Target, a GAF domain-containing protein from Bacillaceae: MGKADLLETVRCELGLILQDAKSKNECYDRVIQVLKAYIPHYKTILMYLTDETSFQYYKHEGNVEGMNLEAIPFGEGMLSNVAARGEISCEFEPSGQLIFIPFYHGHHLVGELLIKTTQYVDQEEICFIKYIQKILNQVPIV

Starting minibinder, 71 residues: SNEEEEKEKEEIIEAIIEVFKEKDPDVEIEVDPEKAKKLSIKELRRVLKIAKKYSVKQVVKLSPFLSLRNQ

Modelled complex:
């Protein structure tokens, strides 16, 4: 299966989550599961959800060695900088990239999804990552 | 006492608003009293710290008990 066909398949699977899931946590869980199951070069999918002042570890799939699973106060590090800017960030690492995907309800931060990938993100994949953000922004939080 | 604690919280919230007005004198901030009640002094001091670091719009994005009053 070529990359374009793979990403289109995953877009379809992600779209069904908003339709089928019974709760916000099920939506988050299924996003993590679909990304890890379908995209071989995505080695880690890690989600933080926010409380009033910090990023709290929520859930992951894949290897989280070297990643911080403790609460991370707002104002510290890349999670805060990316979330404050509101834009997806792709940071270089020795073995690939770390993708930061903040997501919101209205004007307020809800969480941030981190993806470790072993391939450099190209334009087609940037479009796909923006779609992930769109899905997460649409998860009902009632 | 609880009265002293509530006064300190109010002082911290006022300090946050003062930082915002220094950055943008025309800004109007609404405080959600239900959400503000649930915050500790430690949490409010964290918001004050990020208010000194980030723009008003960025802080409001990170702080759900605050909103911009303009609509």
């Amino acid at each position: 299966m070529g990359k374009a066909d793979l990403l289109e398949t995953v877009r379809c699977e992600l779209g069904l989550i908003l339709q089928d899931a019974k709760s916000k946590n099920e939506c988050y869980d299924r996003v993590i599961q679909v990304l890890k199951a379908y995209i071989p070069h995505y080695k880690t999918i890690l989600m933080y959800l926010t409380d009033e002042t910090s990023f709290q570890y929520y859930k992951h799939e894949g290897n989280v060695e070297g990643m911080n699973l403790e609460a991370i106060p707002f104002g510290e590090g890349m999670l805060s900088n990316v979330a404050a800017r509101g834009e997806i960030s792709c940071e270089f690492e020795p073995s690939g990239q770390l993708i930061f995907i903040p997501f919101y309800h209205g004007h307020h931060l809800v969480g941030e999804l981190l993806i470790k990938t072993t391939q450099y993100v190209d334009q087609e994949e940037i479009c796909f990552i923006k779609y992930i953000q769109k899905i997460l922004n649409q998860v009902p939080i009632v | 006492s609880n009265e002293e604690e509530e006064k300190e919280k109010e002082e911290i919230i006022e300090a946050i608003i003062e930082v915002f007005k220094e950055k943008d004198p025309d800004v109007e901030i609404e405080v959600d009293p239900e959400k503000a009640k649930k915050l500790s002094i430690k949490e409010l001091r964290r918001v004050l710290k990020i208010a000194k670091k980030y723009s008003v719009k960025q802080v409001v994005k990170l702080s759900p008990f605050l909103s911009l009053r303009n609509q």

The site on the target centred on a helical stretch bearing Ser80, Asn81, Ala83, Ala84 and Arg85. Around it lay the strand residues Tyr104, His108 and Leu109, and loops contributing Asp51 to Thr53, Pro73 to Glu76, Gly86 and His107.

All structures and outcomes here were computed, and none was confirmed by experiment. Each mutant was made from the best design so far, called the parent, and compared with it. The first parent was the starting binder, which the model could not place reliably on the target.

The first mutant combined I50F, in the binder's third helix, with L62V, in its fourth, and was inferior by the score. Neither it nor the parent had a dependable pose, so contacts could not explain the difference.

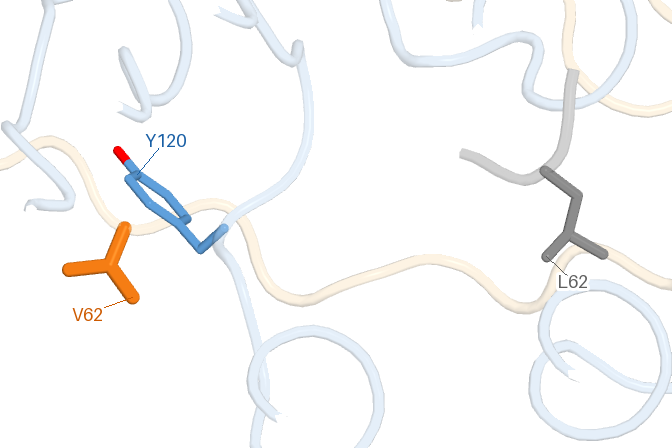
L62V near target Tyr120, with the old binder laid onto the new pose; in close-ups the old side chain is gray, the new one orange and target residues blue. Here and below, any dashes link polar atoms that lie close in one sampled model; the text follows the consensus of the predictions, so the two can differ.

Combining I50F and L62V with the loop mutation S63L made the binder far more likely to bind, by the model. A defined pose emerged, with Phe50 against the target's Gly75, Ser80 and Ala84, Val62 against its Ala83 and Ala84, and Leu63 against its Phe74. Only S63L separated this mutant from the previous one, suggesting that a nonpolar partner for the target's aromatic ring completed a hydrophobic patch. Whether S63L would have sufficed alone was untested. All three mutations entered the parent.

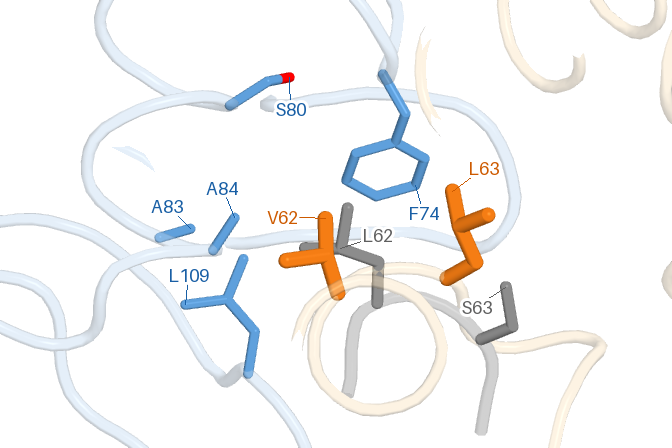
L62V and S63L with target Phe74, Ser80, Ala83, Ala84 and Leu109.

L39S, F50Q and Y54A together were predicted to be strongly deleterious. In the parent, Leu39 had rested on target Thr53, Phe50 had covered the small residues around target Ala84, and Tyr54 had hydrogen-bonded to target Asn81. With smaller or more polar replacements, the pose became uncertain. Lost nonpolar contact was a plausible cause, though no one mutation could be blamed.

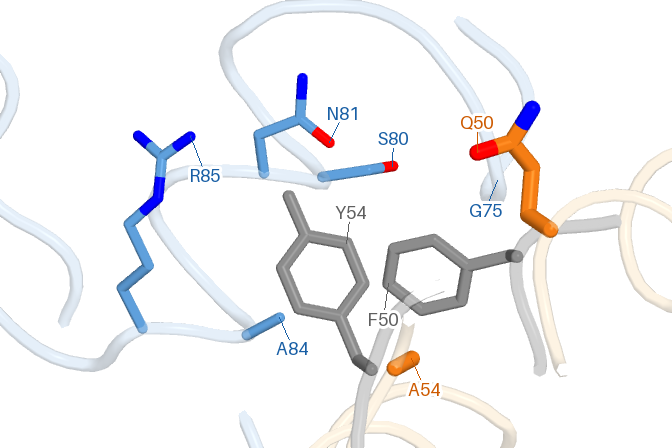
F50Q and Y54A laid onto the parent's pose, with target Gly75, Ser80, Asn81, Ala84 and Arg85.

K61R, in the fourth helix, proved superior by the score. Like lysine, arginine lay against target Tyr104 and kept a backbone-to-backbone hydrogen bond with target Leu109. It added a hydrogen bond to the backbone of target Ala84, while the binder's Val62 gained contact with target Phe74. Arginine's longer reach and multiple hydrogen-bond donors probably suited the exposed backbone there. The mutation was carried forward.

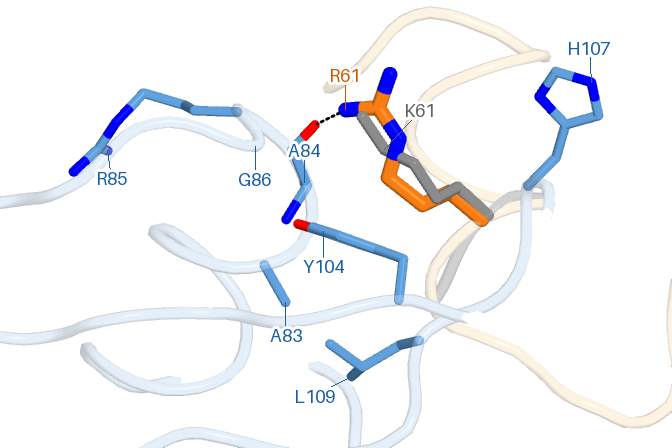
K61R with target Ala83 to Gly86, Tyr104, His107 and Leu109.

Pairing E43V in the third helix with Q58S in the fourth gave a mutant far less likely to bind, by the model. Binder position 43 stayed at the fringe, grazing target Pro73 and Phe74 instead of Thr53 and Pro73. Ser58 retained the glutamine's contact with target Ala84 and even added a hydrogen bond to its backbone. These contacts did not explain the loss, a reminder that an extra hydrogen bond guarantees nothing.

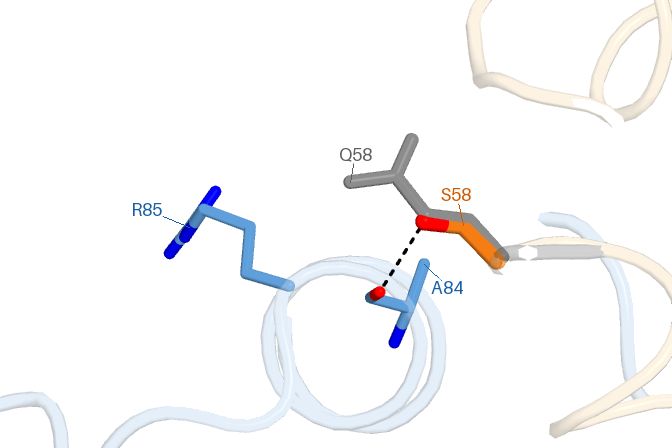
Q58S beside target Ala84 and Arg85.

For K35E, in the second helix, the prediction was strongly deleterious. Lys35 had lain against target Glu52, and the mutant could no longer be placed with confidence. Reversing the charge put one carboxylate near another, making repulsion a likely explanation.

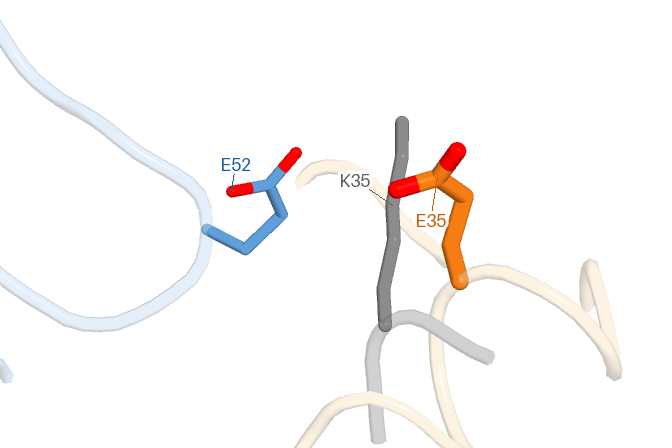
K35E beside target Glu52.

One helical turn along, K38N was inferior by the score. Lys38 had leaned on target Glu52 and formed a salt bridge with it, whereas the shorter, neutral asparagine offered only a hydrogen bond. The acidic loop appeared to favor a charged partner over a merely polar one.

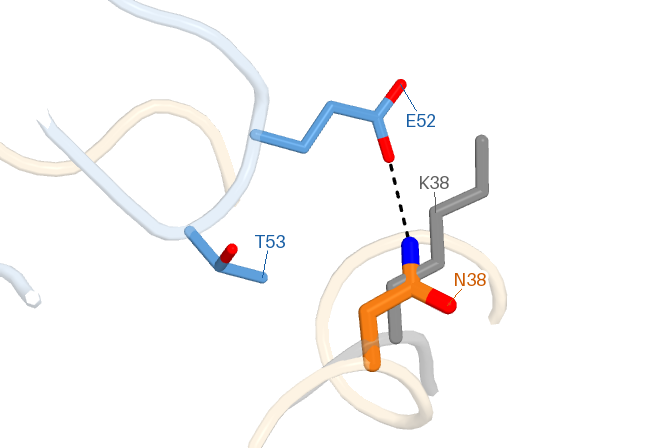
K38N with target Glu52 and Thr53.

The model judged R61N much less likely to bind. Asparagine kept the backbone pairing with target Leu109, but exchanged the arginine's contacts with target Ala84 and Tyr104 for contact and a hydrogen bond with target His107. The binder's Val62 also lost touch with target Phe74. The short side chain seemed unable to bridge the target's helix and strand.

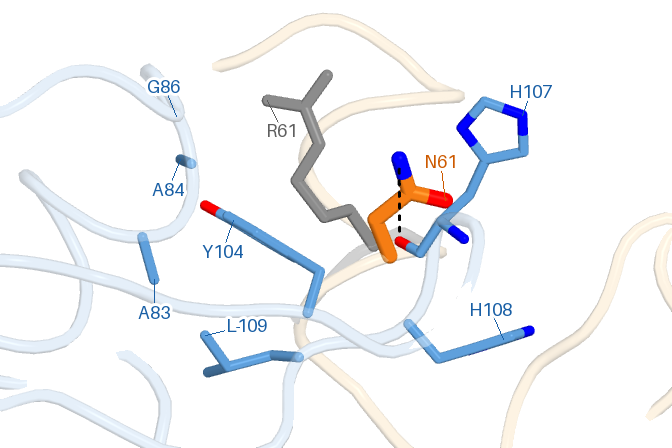
R61N with target Ala83, Ala84, Tyr104 and His107 to Leu109.

Y54L, in the loop after the third helix, was far inferior by the score. Tyrosine had lain across target Asn81 and Ala84 and hydrogen-bonded to Asn81; with leucine, no reliable pose remained. Hydrophobicity alone was apparently insufficient at this partly polar spot, although the ring and the hydroxyl were lost together and could not be weighed separately.

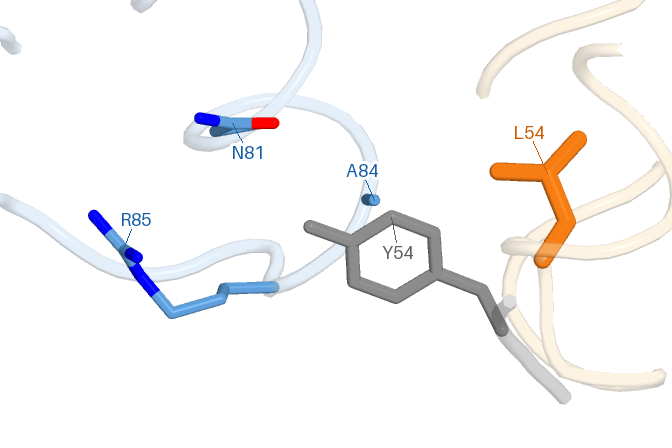
Y54L with target Asn81, Ala84 and Arg85.

V62Y was predicted to be highly deleterious. Valine had nestled among the target's Phe74, Ala83 and Ala84, and tyrosine left the pose unresolved. A space that suited a compact aliphatic group probably had no room for a large ring with a polar tip.

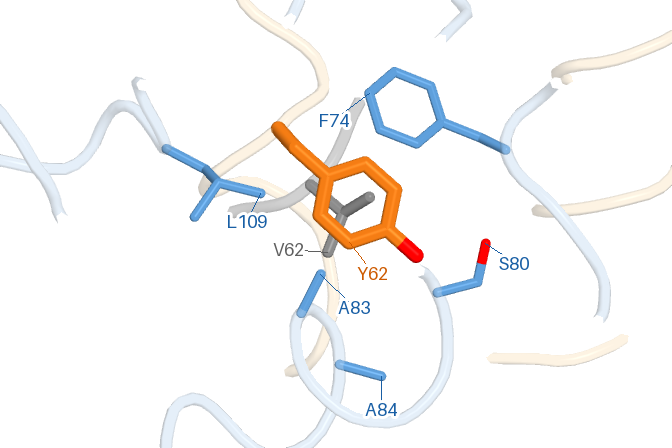
V62Y with target Phe74, Ser80, Ala83, Ala84 and Leu109.

With K35I and R61T, the binder was less likely to bind, by the model. Ile35 still touched target Glu52, but without a complementary charge. Thr61 kept the contacts with target Tyr104 and Leu109 and hydrogen-bonded to the backbone of target His107 instead of Ala84. Elsewhere, the binder's Gln58 gained a bond to that Ala84 backbone, while its Val62 lost target Phe74. Retaining Tyr104 may explain why the drop was smaller than with R61N, but the two mutations' effects could not be separated.

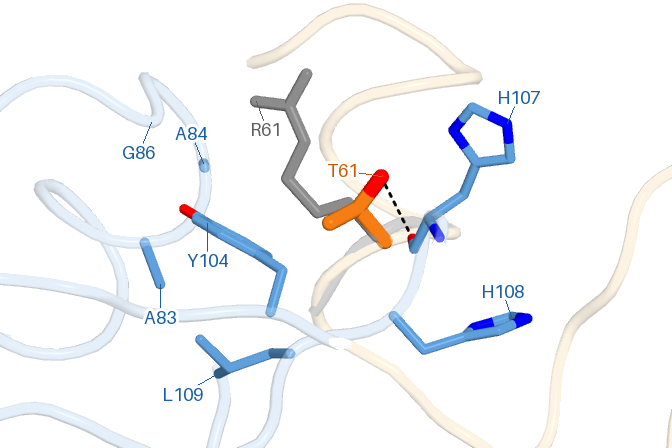
R61T with target Ala83, Ala84, Tyr104 and His107 to Leu109.

E43D, together with S67A in the binder's second strand, was predicted to be strongly beneficial. Glu43 had only brushed target Thr53 and Pro73, and Asp43 made no consistent target contact. Ala67, like the serine, just grazed target His108. The gain in contact came elsewhere, as the binder's Arg46 formed a hydrogen bond to the backbone of target Phe74. The shorter acid may have let the nearby arginine reposition, but neither mutation was tested alone. This mutant became the parent.

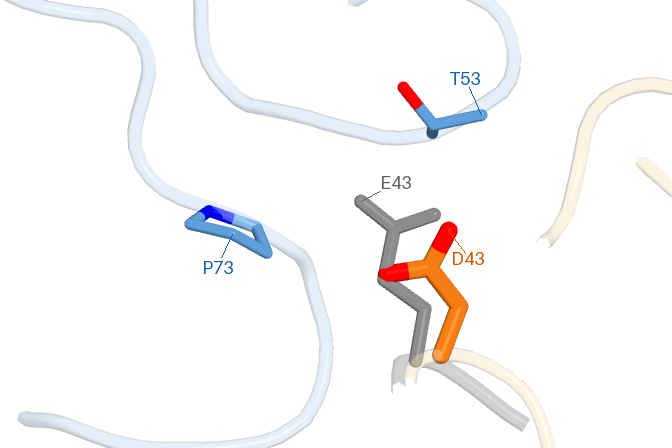
E43D near target Thr53 and Pro73.

R46H, in the third helix, came out far inferior by the score. Besides bonding to the backbone of target Phe74, arginine had stretched along that loop's Pro73, Gly75 and Glu76. Histidine only skimmed the loop and lost the hydrogen bond. Being shorter and mostly uncharged, it was presumably a poorer match for both the backbone and the acidic Glu76.

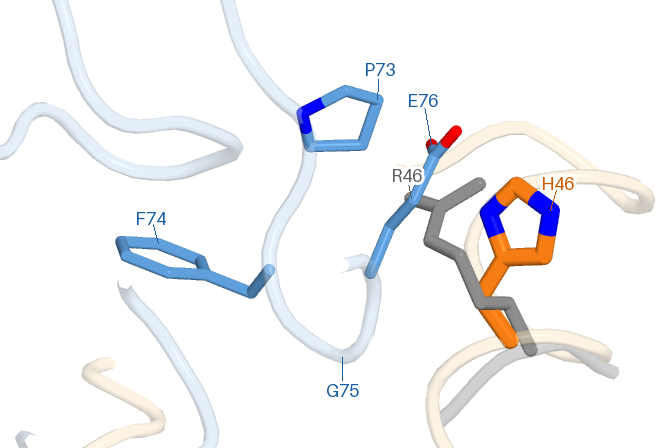
R46H with target Pro73 to Glu76.

The combination of L63Q and L66Y was much less likely to bind, by the model. Leu63 had sat against target Phe74, while Leu66, in the second strand, had hardly reached target His108. The mutant had no well-defined pose. A polar residue at binder position 63 again coincided with an uncertain placement, as serine had, though the bulky Tyr66 could also have contributed.

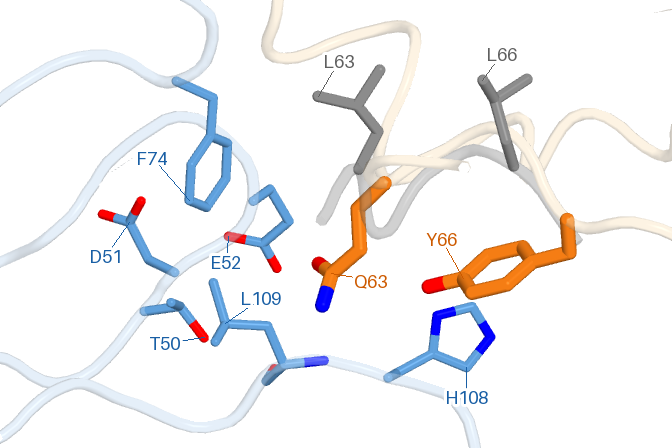
L63Q and L66Y laid onto the parent's pose, with target Asp51, Glu52, Phe74, His108 and Leu109.

A mutant carrying K35R, F50L and K53N was predicted to be severely deleterious. Its pose was unreliable, even though Arg35 preserved the positive charge that had faced target Glu52 and the binder's Lys53 had made only marginal contact with target Asn81. That cast suspicion on F50L, since leucine lacks the broad, flat face that had covered target Gly75, Ser80 and Ala84, but did not establish it as the cause.

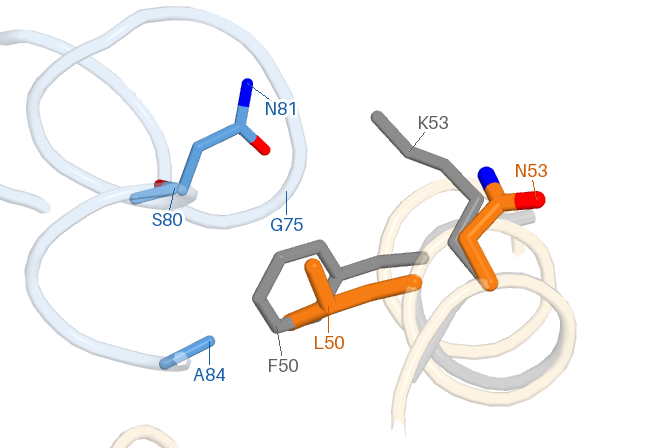
F50L and K53N with target Gly75, Ser80, Asn81 and Ala84.

F50L, R61K and V62L jointly were far inferior by the score. In the parent, Arg61 by now hydrogen-bonded to the backbones of both target Ala84 and Arg85, with Val62 and Phe50 on the adjoining patch. The mutant could not be positioned with confidence. Each swap kept the general chemical class, so shape and reach probably mattered, and the lysine had already scored below arginine.

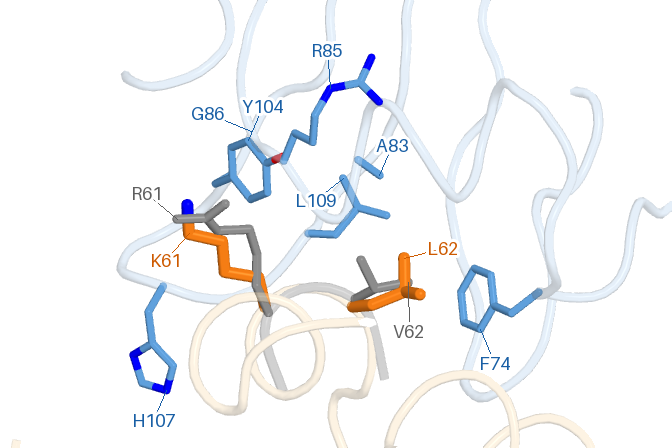
R61K and V62L with target Phe74, Ala83, Arg85, Tyr104, His107 and Leu109.

Combining K35F with F50L left the binder far less likely to bind, by the model. It removed a charge beside target Glu52 and the ring over target Gly75, Ser80 and Ala84, and the pose was again uncertain. Every mutant containing F50L had fared poorly, consistent with a need for the aromatic ring, though each carried other mutations.

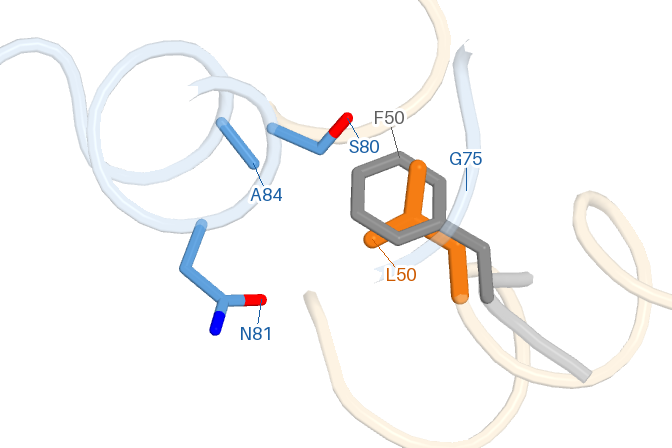
F50L with target Gly75, Ser80, Asn81 and Ala84.

L39Q with R61H was predicted to be strongly deleterious. Polar glutamine replaced the leucine resting on target Thr53, and histidine replaced the arginine spanning target Ala84, Arg85 and Tyr104. No trustworthy pose resulted. This fitted the earlier losses with polar or shorter residues at these respective positions, without showing which mattered more.

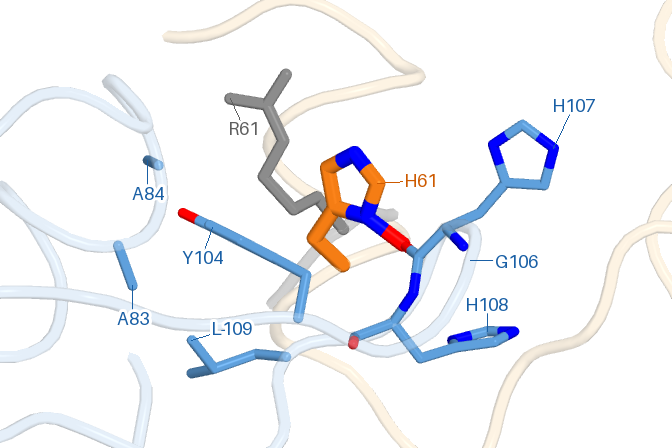
R61H with target Ala83, Ala84, Tyr104 and Gly106 to Leu109.

The best design overall carried E43D, I50F, K61R, V62 in place of the original leucine (L62V), S63L and S67A. It was far superior to the start by the score and had a confidently predicted interface.

Final sequence: SNEEEEKEKEEIIEAIIEVFKEKDPDVEIEVDPEKAKKLSIKDLRRVLKFAKKYSVKQVVRVLPFLALRNQ

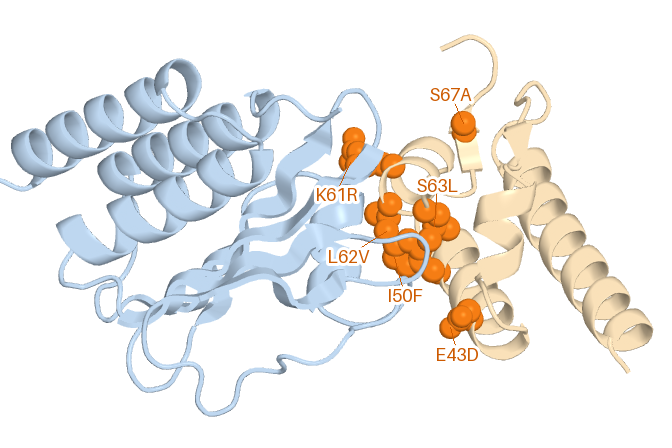
The final complex, with the target pale blue, the binder pale orange and side chains that differ from the start as orange spheres.

For this target, the predictions favor a closely fitted nonpolar core over its Phe74, Gly75, Ser80, Ala83 and Ala84. The binder supplied this with an aromatic ring at position 50, a compact valine at 62 and a leucine at 63. Beside the core, the model prefers tyrosine at 54 for target Asn81, and probably a nonpolar residue at 39 for target Thr53.

Around the rim, the predictions favor long, positively charged side chains: arginine at 46 for the target's Pro73 to Glu76 loop, arginine at 61 for its Tyr104 and the backbone of Ala84 and Arg85, and lysines at 35 and 38 for its Glu52. Binder positions 60 and 61 also use their backbones to hydrogen-bond to target His108 and Leu109. Asp43 and Ala67 are favored as a pair despite making little direct contact. The predictions argue against an acid at 35, a bulky ring at 62, shorter replacements for either arginine and, less certainly, polar residues at 50 or 63.